This site asks a binder to handle exposed hydrophobic side chains and charges of both signs in one small area. Leucines and a phenylalanine lie among arginines and acidic residues, so covering the greasy parts risks taking water away from a charged neighbor. The target is a DUF3179 domain-containing protein from Bryobacterales, possibly just one domain of it, and the binder is a 119-residue nanobody. All the structures and effects below are computed, and none has been confirmed by experiment.

Target sequence: MKPHRRTFLALLLGAPWAALPAERSARGTLTMAGGRPALRTPAGALVYPSGDEPTMGVLRDQRLLGFDMELMGAFTSPDRFTVNPIHTRSIFVHRDGKRLMVTYWCDVCAIRTYTPGKCWCCQEETALDLREKDDAP

Starting nanobody: QVKLQESGGGLVQPGGSLRLSCASSVPISKLILTGWYRQAPGKQRELVAGIVPDTGNEYADSVKGRFTISRDDAKNTVFLQMNSLTTEDTAVYYCNAIHLSGYRVRHYWGQGTQVTVSS

The two are predicted to dock like this:
């Protein structure tokens, strides 16, 4: 079946307006609550992010505790938020009036990654490196 | 560079107390987070207690009510008061600090101090 029929197909595929609403943000201070990462909003409420293992690896990085964070994704309930797995678009720190990407840097090998861990080149722990997103015109 | 030096470990009987100290080469007020980890033989290093900005002191469930973390800014020292010790508390205890320099955040670790709880 090819509905134009295409109207029917678009509805089944969740036309852009119905199935893919604008990506939302969750903003707050990163903290631990009940043994898992949470964002404390300015109003004092807790939002509990979830995501794939690399995403949760970032959110459990203790070097981020206490930072003003912004996560992009979607709420699944008033206090639960699923994070977009593409970290260059979804995990930010706000500091000094800047919106900074969360990255990881090895000084020795000059390698940037987007999850915490040891540098694959020299095995030293990578530093958390907060940097502005490159603005292409 | 942040340098951390632990002291105060030793041998103690069950039910006893110890106070661990961690001296910092930089003012503690410039650290994002400071805390204590421990590693028992054959086990992974685990968080014991931490001082978290805007949240206060955090503790592992296994030590709540028995251990108290504190700081003395004038001495650049973080303390772990350990009471009601059991043999399960036997481990090497490591001081940890998290420091922001520019926009880079790094962990720093002490060399560790041994705590042994044995009758």
């Amino acid at each position: 079946m090819k509905p134009h029929r295409r109207t029917f197909l678009a509805l089944l595929l969740g036309a852009p307006w119905a199935a893919l609403p604008a990506e939302r943000s969750a903003r707050g201070t990163l903290t631990m609550a009940g043994g898992r990462p949470a964002l404390r909003t300015p109003a004092g409420a807790l939002v509990y992010p979830s995501g794939d293992e690399p995403t949760m690896g970032v959110l459990r990085d203790q070097r981020l505790l206490g930072f003003d964070m912004e996560l992009m994704g979607a709420f699944t309930s008033p206090d639960r938020f699923t994070v977009n797995p593409i970290h260059t678009r979804s995990i930010f720190v706000h500091r000094d009036g800047k919106r900074l990407m969360v990255t990881y840097w090895c000084d020795v090998c000059a390698i940037r990654t987007y999850t915490p861990g040891k540098c694959w080149c020299c095995q030293e722990e990578t530093a958390l490196d907060l940097r502005e997103k490159d603005d292409a015109p | 560079q942040v340098k951390l030096q632990e002291s105060g470990g030793g041998l103690v009987q069950p039910g006893g107390s110890l106070r661990l100290s961690c001296a910092s080469s930089v003012p503690i007020s410039k650290l994002i987070l400071t805390g204590w980890y421990r590693q028992a033989p054959g086990k992974q290093r685990e968080l014991v207690a931490g001082i978290v900005p805007d949240t206060g002191n955090e503790y592992a469930d296994s030590v709540k009510g028995r251990f108290t973390i504190s700081r003395d800014d004038a001495k650049n020292t973080v303390f772990l008061q350990m009471n009601s010790l059991t043999t399960e508390d036997t481990a090497v205890y490591y001081c940890n600090a998290i420091h922001l320099s520019g926009y880079r955040v790094r962990h720093y670790w002490g060399q560790g101090t041994q705590v042994t709880v044995s009758s």

Residues are numbered sequentially along each chain, without an antibody numbering scheme. Each mutant is built on, and compared with, the best design so far, which I call the reference.

## Mutant 1: Y103M and H107Y

These CDR3 edits together are predicted to be harmful. In the reference, binder Y103 lies against target R95, L100 and L130, hydrogen bonds to D96 and pairs its backbone with that of L130. Binder H107 rests on target R63 and E125. The mutant cannot be placed on the target with confidence, so there are no new contacts to read. Methionine lacks the ring and hydroxyl of tyrosine, but either edit could be responsible.

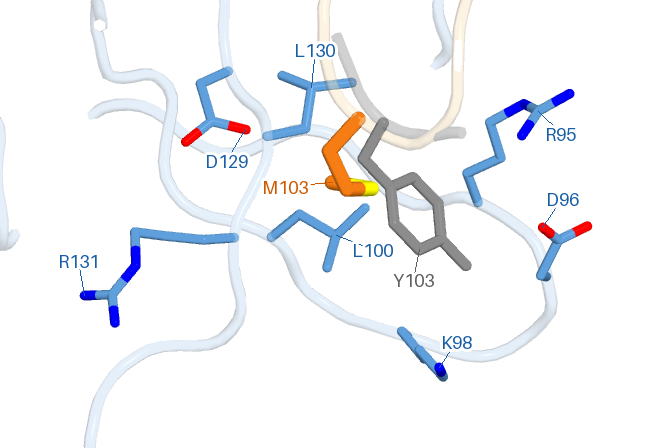
Y103M laid onto the earlier pose near target R95, D96, L100 and L130, with the old side chain gray, the new one orange and target residues blue. The close-ups each come from a single predicted structure, whose polar contacts are dashed; the discussion ignores those that don't recur across predictions.

## Mutant 2: V105W

V105W, also in CDR3, is expected to hurt. The binder's valine nestles against target R63, F67 and L128 while its backbone hydrogen bonds to that of L128. With tryptophan, no reliable pose emerges. My inference is that an indole is too large for a spot where the two backbones come so close.

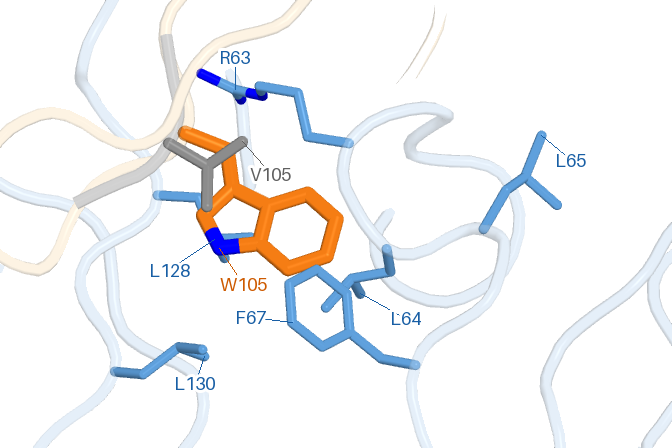
V105W laid onto the earlier pose, among target R63, F67, L128 and L130.

## Mutant 3: L100K and Y103T

This pair ranks worse, and again the binding pose is uncertain. Binder L100 only grazes target F67 and R95, and a lysine there could bring positive charge near that arginine. Threonine at 103 is probably too short to cover the target's leucines or reach D96. Both explanations are plausible, and the starting design remains the reference.

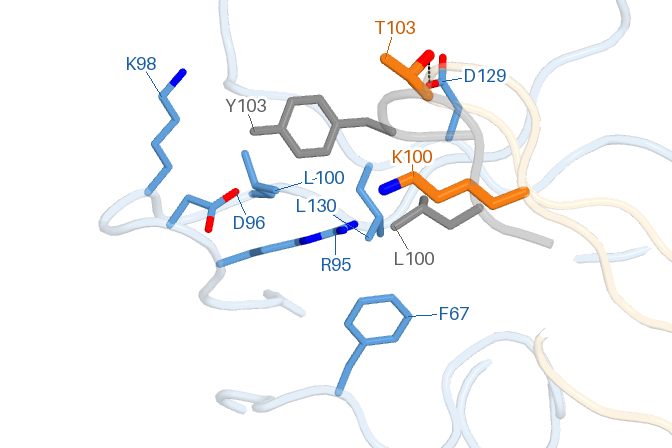
Y103T and L100K with target F67, R95, D96, L100 and L130.

## Mutant 4: I32R, T55L and I98N

With an edit in each CDR, this mutant is predicted to strengthen binding by a large margin, and it becomes the reference. In CDR1, R32 keeps the isoleucine's contact with target F67 and adds a hydrogen bond to the L65 backbone, although it sits near the like charge of target R95. In CDR2, L55 gives up the threonine's hydrogen bond to target T31 and lies across T29, T31 and G66. In CDR3, N98 still touches target R63 but loses the isoleucine's contact with Q62.

Elsewhere, binder V52 now meets target L65, and binder H107 hydrogen bonds to R63 and E125. Broader coverage around target L65 and G66 may explain the gain, though no single edit can claim it.

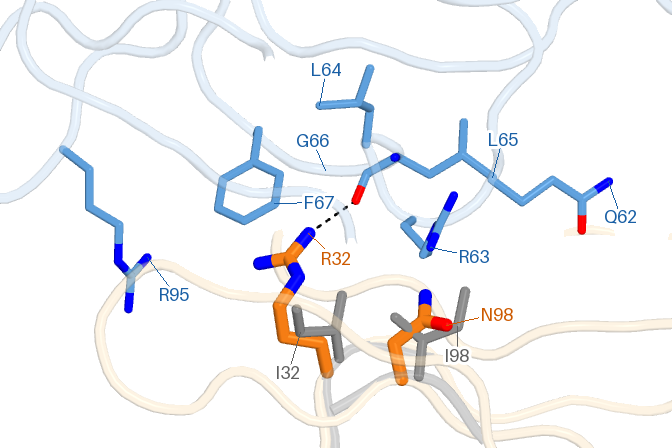
I32R and I98N beside target Q62, R63, L65, G66, F67 and R95.

## Mutant 5: Y103F

Y103F is predicted to be deleterious. Phenylalanine retains the packing on target L100 and L130 and the backbone pairing with L130, but loses the hydrogen bond to D96 and the contact with R95. Since the only chemical difference is the hydroxyl, this is good evidence that the polar tip matters, probably through its bond to D96.

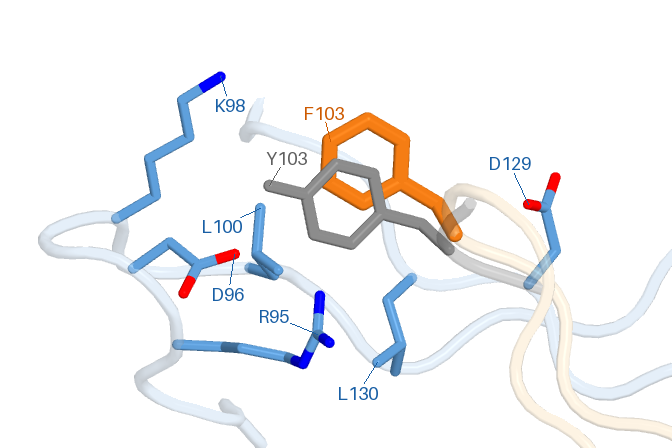
Y103F with target R95, D96, L100 and L130.

## Mutant 6: P53R and L100E

These edits are predicted to be helpful, and both are carried forward. Binder E100 turns the leucine's glancing contact into a salt bridge with target R95. In CDR2, P53 only brushed target G66, and R53 finds no lasting partner. Binder H107 also loses its hydrogen bond to target E125. The salt bridge is the likeliest source of the gain and fits the earlier result with lysine, but neither charge is tested alone.

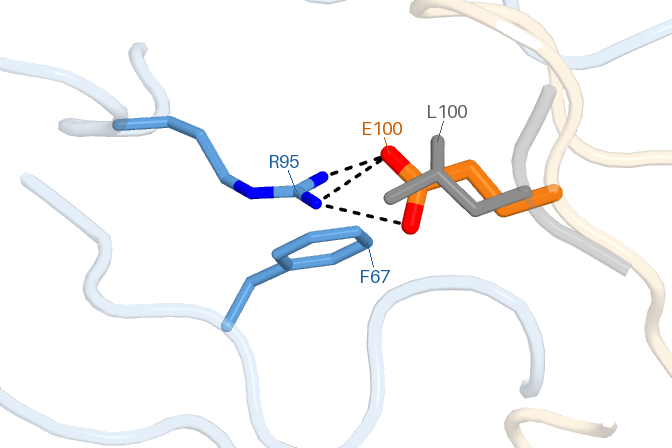
L100E next to target F67 and R95.

## Mutant 7: H107S

H107S ranks better and joins the reference. The histidine hydrogen bonded to target R63 and touched E125, whereas serine stays against R63 and hydrogen bonds to Q62. Binder N98 now also bonds to target Q62, including its backbone, while binder R32 loses its bond to the L65 backbone. A small polar residue seems to let this part of CDR3 settle around the glutamine, whose amide can both donate and accept hydrogen bonds.

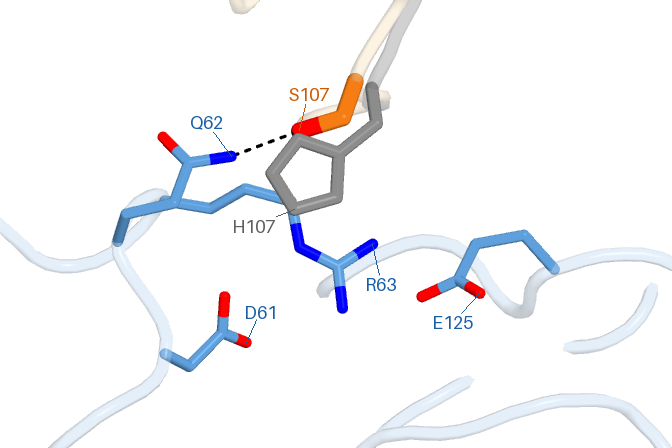
H107S near target Q62, R63 and E125.

## Mutant 8: L33F, V52A and S107I

This combination is predicted to weaken binding severely. In CDR1, F33 presses on target Q62, where the leucine only skimmed Q62 and L65. Shortening binder V52 to alanine removes its packing on target L65. Binder I107 touches target R63 and E125 but cannot make the serine's hydrogen bond to Q62. The mutant thus trades a polar bond and a hydrophobic contact for greasy bulk against polar residues, and I cannot say which change costs most.

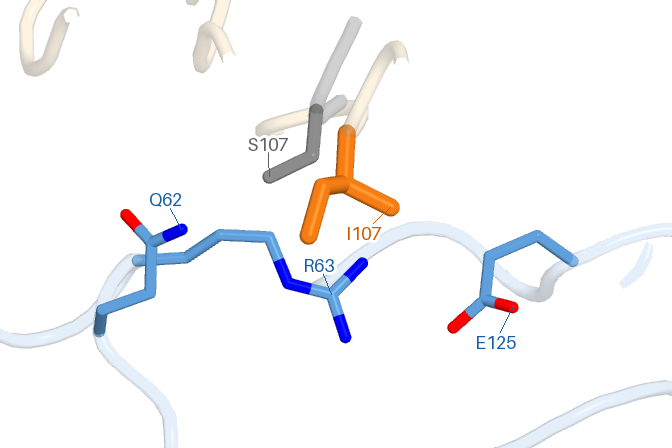
S107I with target Q62, R63 and E125.

## Mutant 9: R32Y and Y103H

The two edits are expected to hurt. Binder Y32 stays on target F67, hydrogen bonds to the R63 backbone and removes the positive charge near R95. Binder H103 keeps the backbone pairing with target L130, but bonds to D129 instead of D96 and no longer covers L100 and L130.

Binder L33 gains packing on target Q62 and L65, and binder W109 on Q62. Meanwhile, binder N98 loses its bond to the Q62 backbone and V105 slips off target F67. Given the Y103F result, I suspect position 103, though R32Y may contribute.

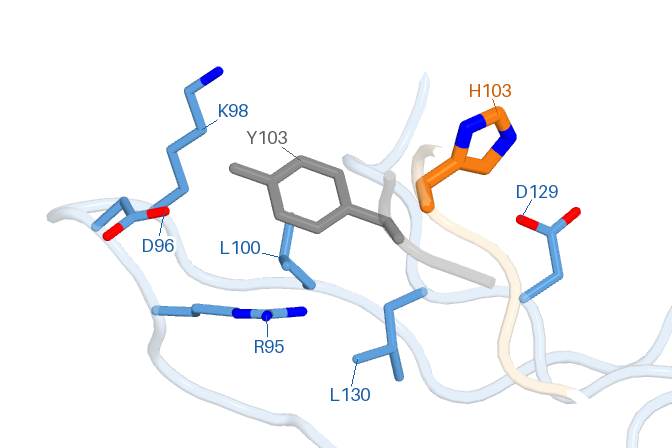
Y103H among target D96, L100, D129 and L130.

## Mutant 10: L33A

L33A is predicted to be beneficial and is kept. The binder's leucine was only in marginal contact with target Q62 and L65, and alanine has no persistent contact at all. The neighbors respond: binder R32 gains a hydrogen bond to the target G66 backbone, while N98 loses its bond to the Q62 backbone. Removing bulk may let CDR1 sit more comfortably, which would also fit the poor showing of the mutant containing F33.

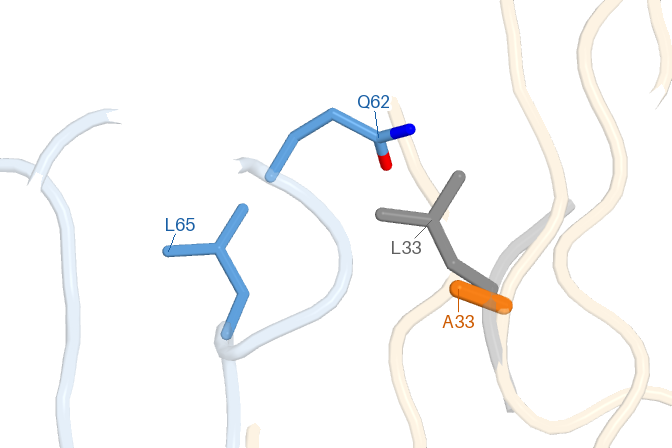
L33A opposite target Q62 and L65.

## Mutant 11: D54G and E58I

This CDR2 pair ranks better and becomes the reference. Binder G54 grazes target T29 and G66 just as the aspartate did. At binder position 58, a faint contact with target T31 and M32 becomes a faint contact with L65. The contacts do not explain the gain. Removing acidic groups from beside an uncharged patch might lower the cost of shedding water, but that is a guess.

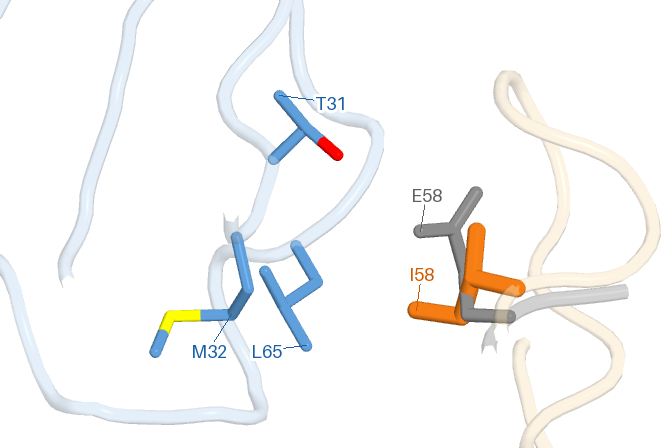
E58I near target T31, M32 and L65.

## Mutant 12: L55I and R104M

Together these edits are predicted to be neutral, so the reference stays. Binder I55 keeps target T31, L65 and G66 but lets go of T29. In CDR3, M104 preserves the arginine's packing on target W105 and D129, while giving up its salt bridges to D107 and D129. Binder Y103 also regains contact with target R95.

Why do the salt bridges seem to count for so little? Binder R104 also lies near target R112, so methionine may remove repulsion along with attraction. The two edits could also be offsetting each other.

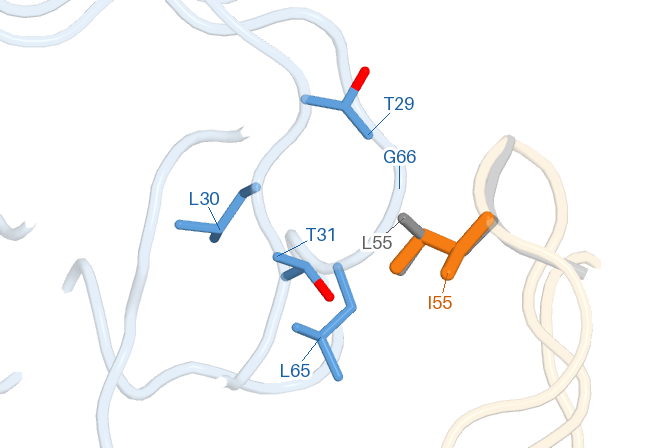
L55I against target T29, T31, L65 and G66.

## Mutant 13: G54I

G54I is predicted to be harmless but brings no gain, and glycine is retained. The binder's isoleucine packs against target G66, where glycine only brushed T29 and G66. This looks like an edge position with room for a side chain and little reward for filling it.

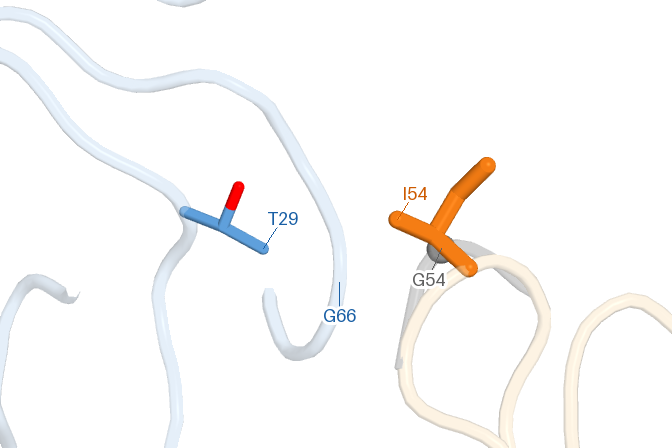
G54I beside target T29 and G66.

## Mutant 14: T34I and H99F

These edits, in CDR1 and CDR3 respectively, rank about the same as the reference and are not adopted. Neither position holds a contact with the target before or after, although binder Y103 picks up target R95. The extra hydrophobicity presumably has nothing on the target to work against.

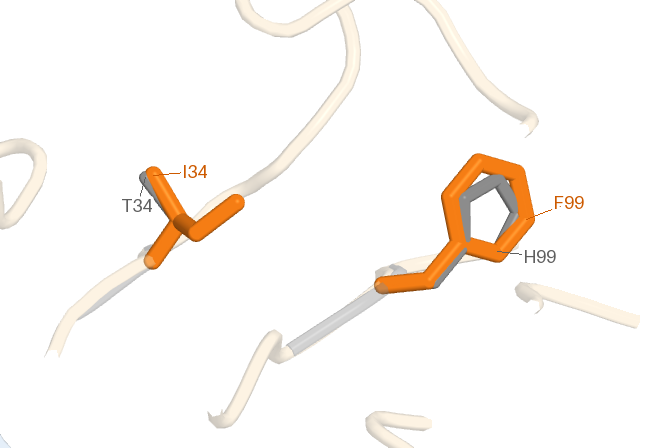
T34I and H99F, with no target residue close enough to draw.

## Mutant 15: V105E and R106K

This CDR3 pair is predicted to weaken binding. Binder K106 reproduces the arginine's salt bridge with target D107 and its packing on A127. Binder E105 keeps target R63 and L128, including the backbone pairing, but loses F67. Binder R32 shifts its hydrogen bond from the target G66 backbone to that of R63, and Y103 gains contact with R95.

V105E is the likelier culprit, since it puts a carboxylate in a partly hydrophobic spot without forming a salt bridge to R63. The lysine is not tested separately, however.

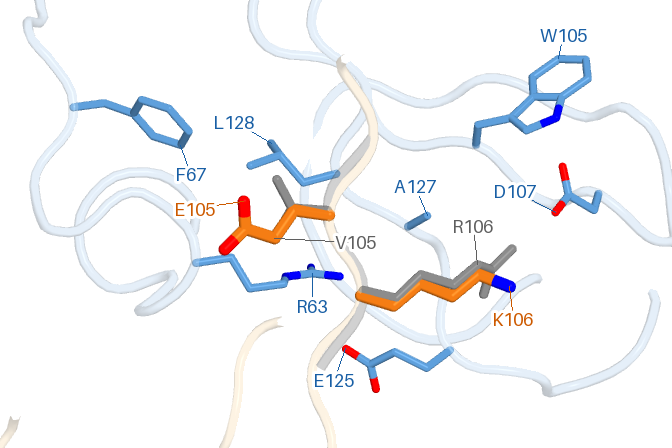
V105E and R106K with target R63, F67, D107, A127 and L128.

## What this target wants

The best design overall is mutant 11, which carries I32R, L33A, P53R, D54G, T55L, E58I, I98N, L100E and H107S. It ranks far better than the start, and its predicted interface is confident.

Final nanobody: QVKLQESGGGLVQPGGSLRLSCASSVPISKLRATGWYRQAPGKQRELVAGIVRGLGNIYADSVKGRFTISRDDAKNTVFLQMNSLTTEDTAVYYCNANHESGYRVRSYWGQGTQVTVSS

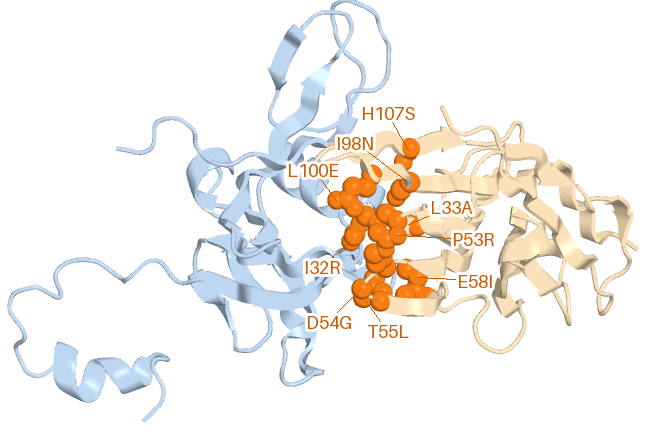
The final complex, with the target pale blue, the binder pale orange and the side chains that differ from the start as orange spheres.

The predictions favor a CDR3 that pairs its backbone with target L128 and L130 through binder positions 105 and 103. Position 103 does best as tyrosine, with a ring for the target's leucines and a hydroxyl for D96. Position 105 suits a compact hydrophobic residue against target F67 and L128. Around this core, the favored design has an acid at 100 for target R95, a base at 106 for target D107, and small polar residues at 98 and 107 for target Q62. Binder R104 packs on target W105 and D129, but its charge may be dispensable.

Outside CDR3, the predictions favor a small residue at 33. Binder R32 reaches the target backbone at L65 and G66, and the aliphatic V52 and L55 cover the patch formed by target T29, T31, L65 and G66, although these three are never tested singly.

On these predictions, avoid replacing Y103 or putting a large ring at 105. The evidence from combined edits also argues against an acid at 105, a base at 100, a shorter side chain at 52, and hydrophobic bulk at 33 or 107. Adding hydrophobic side chains at 34, 54 or 99 is expected to gain nothing.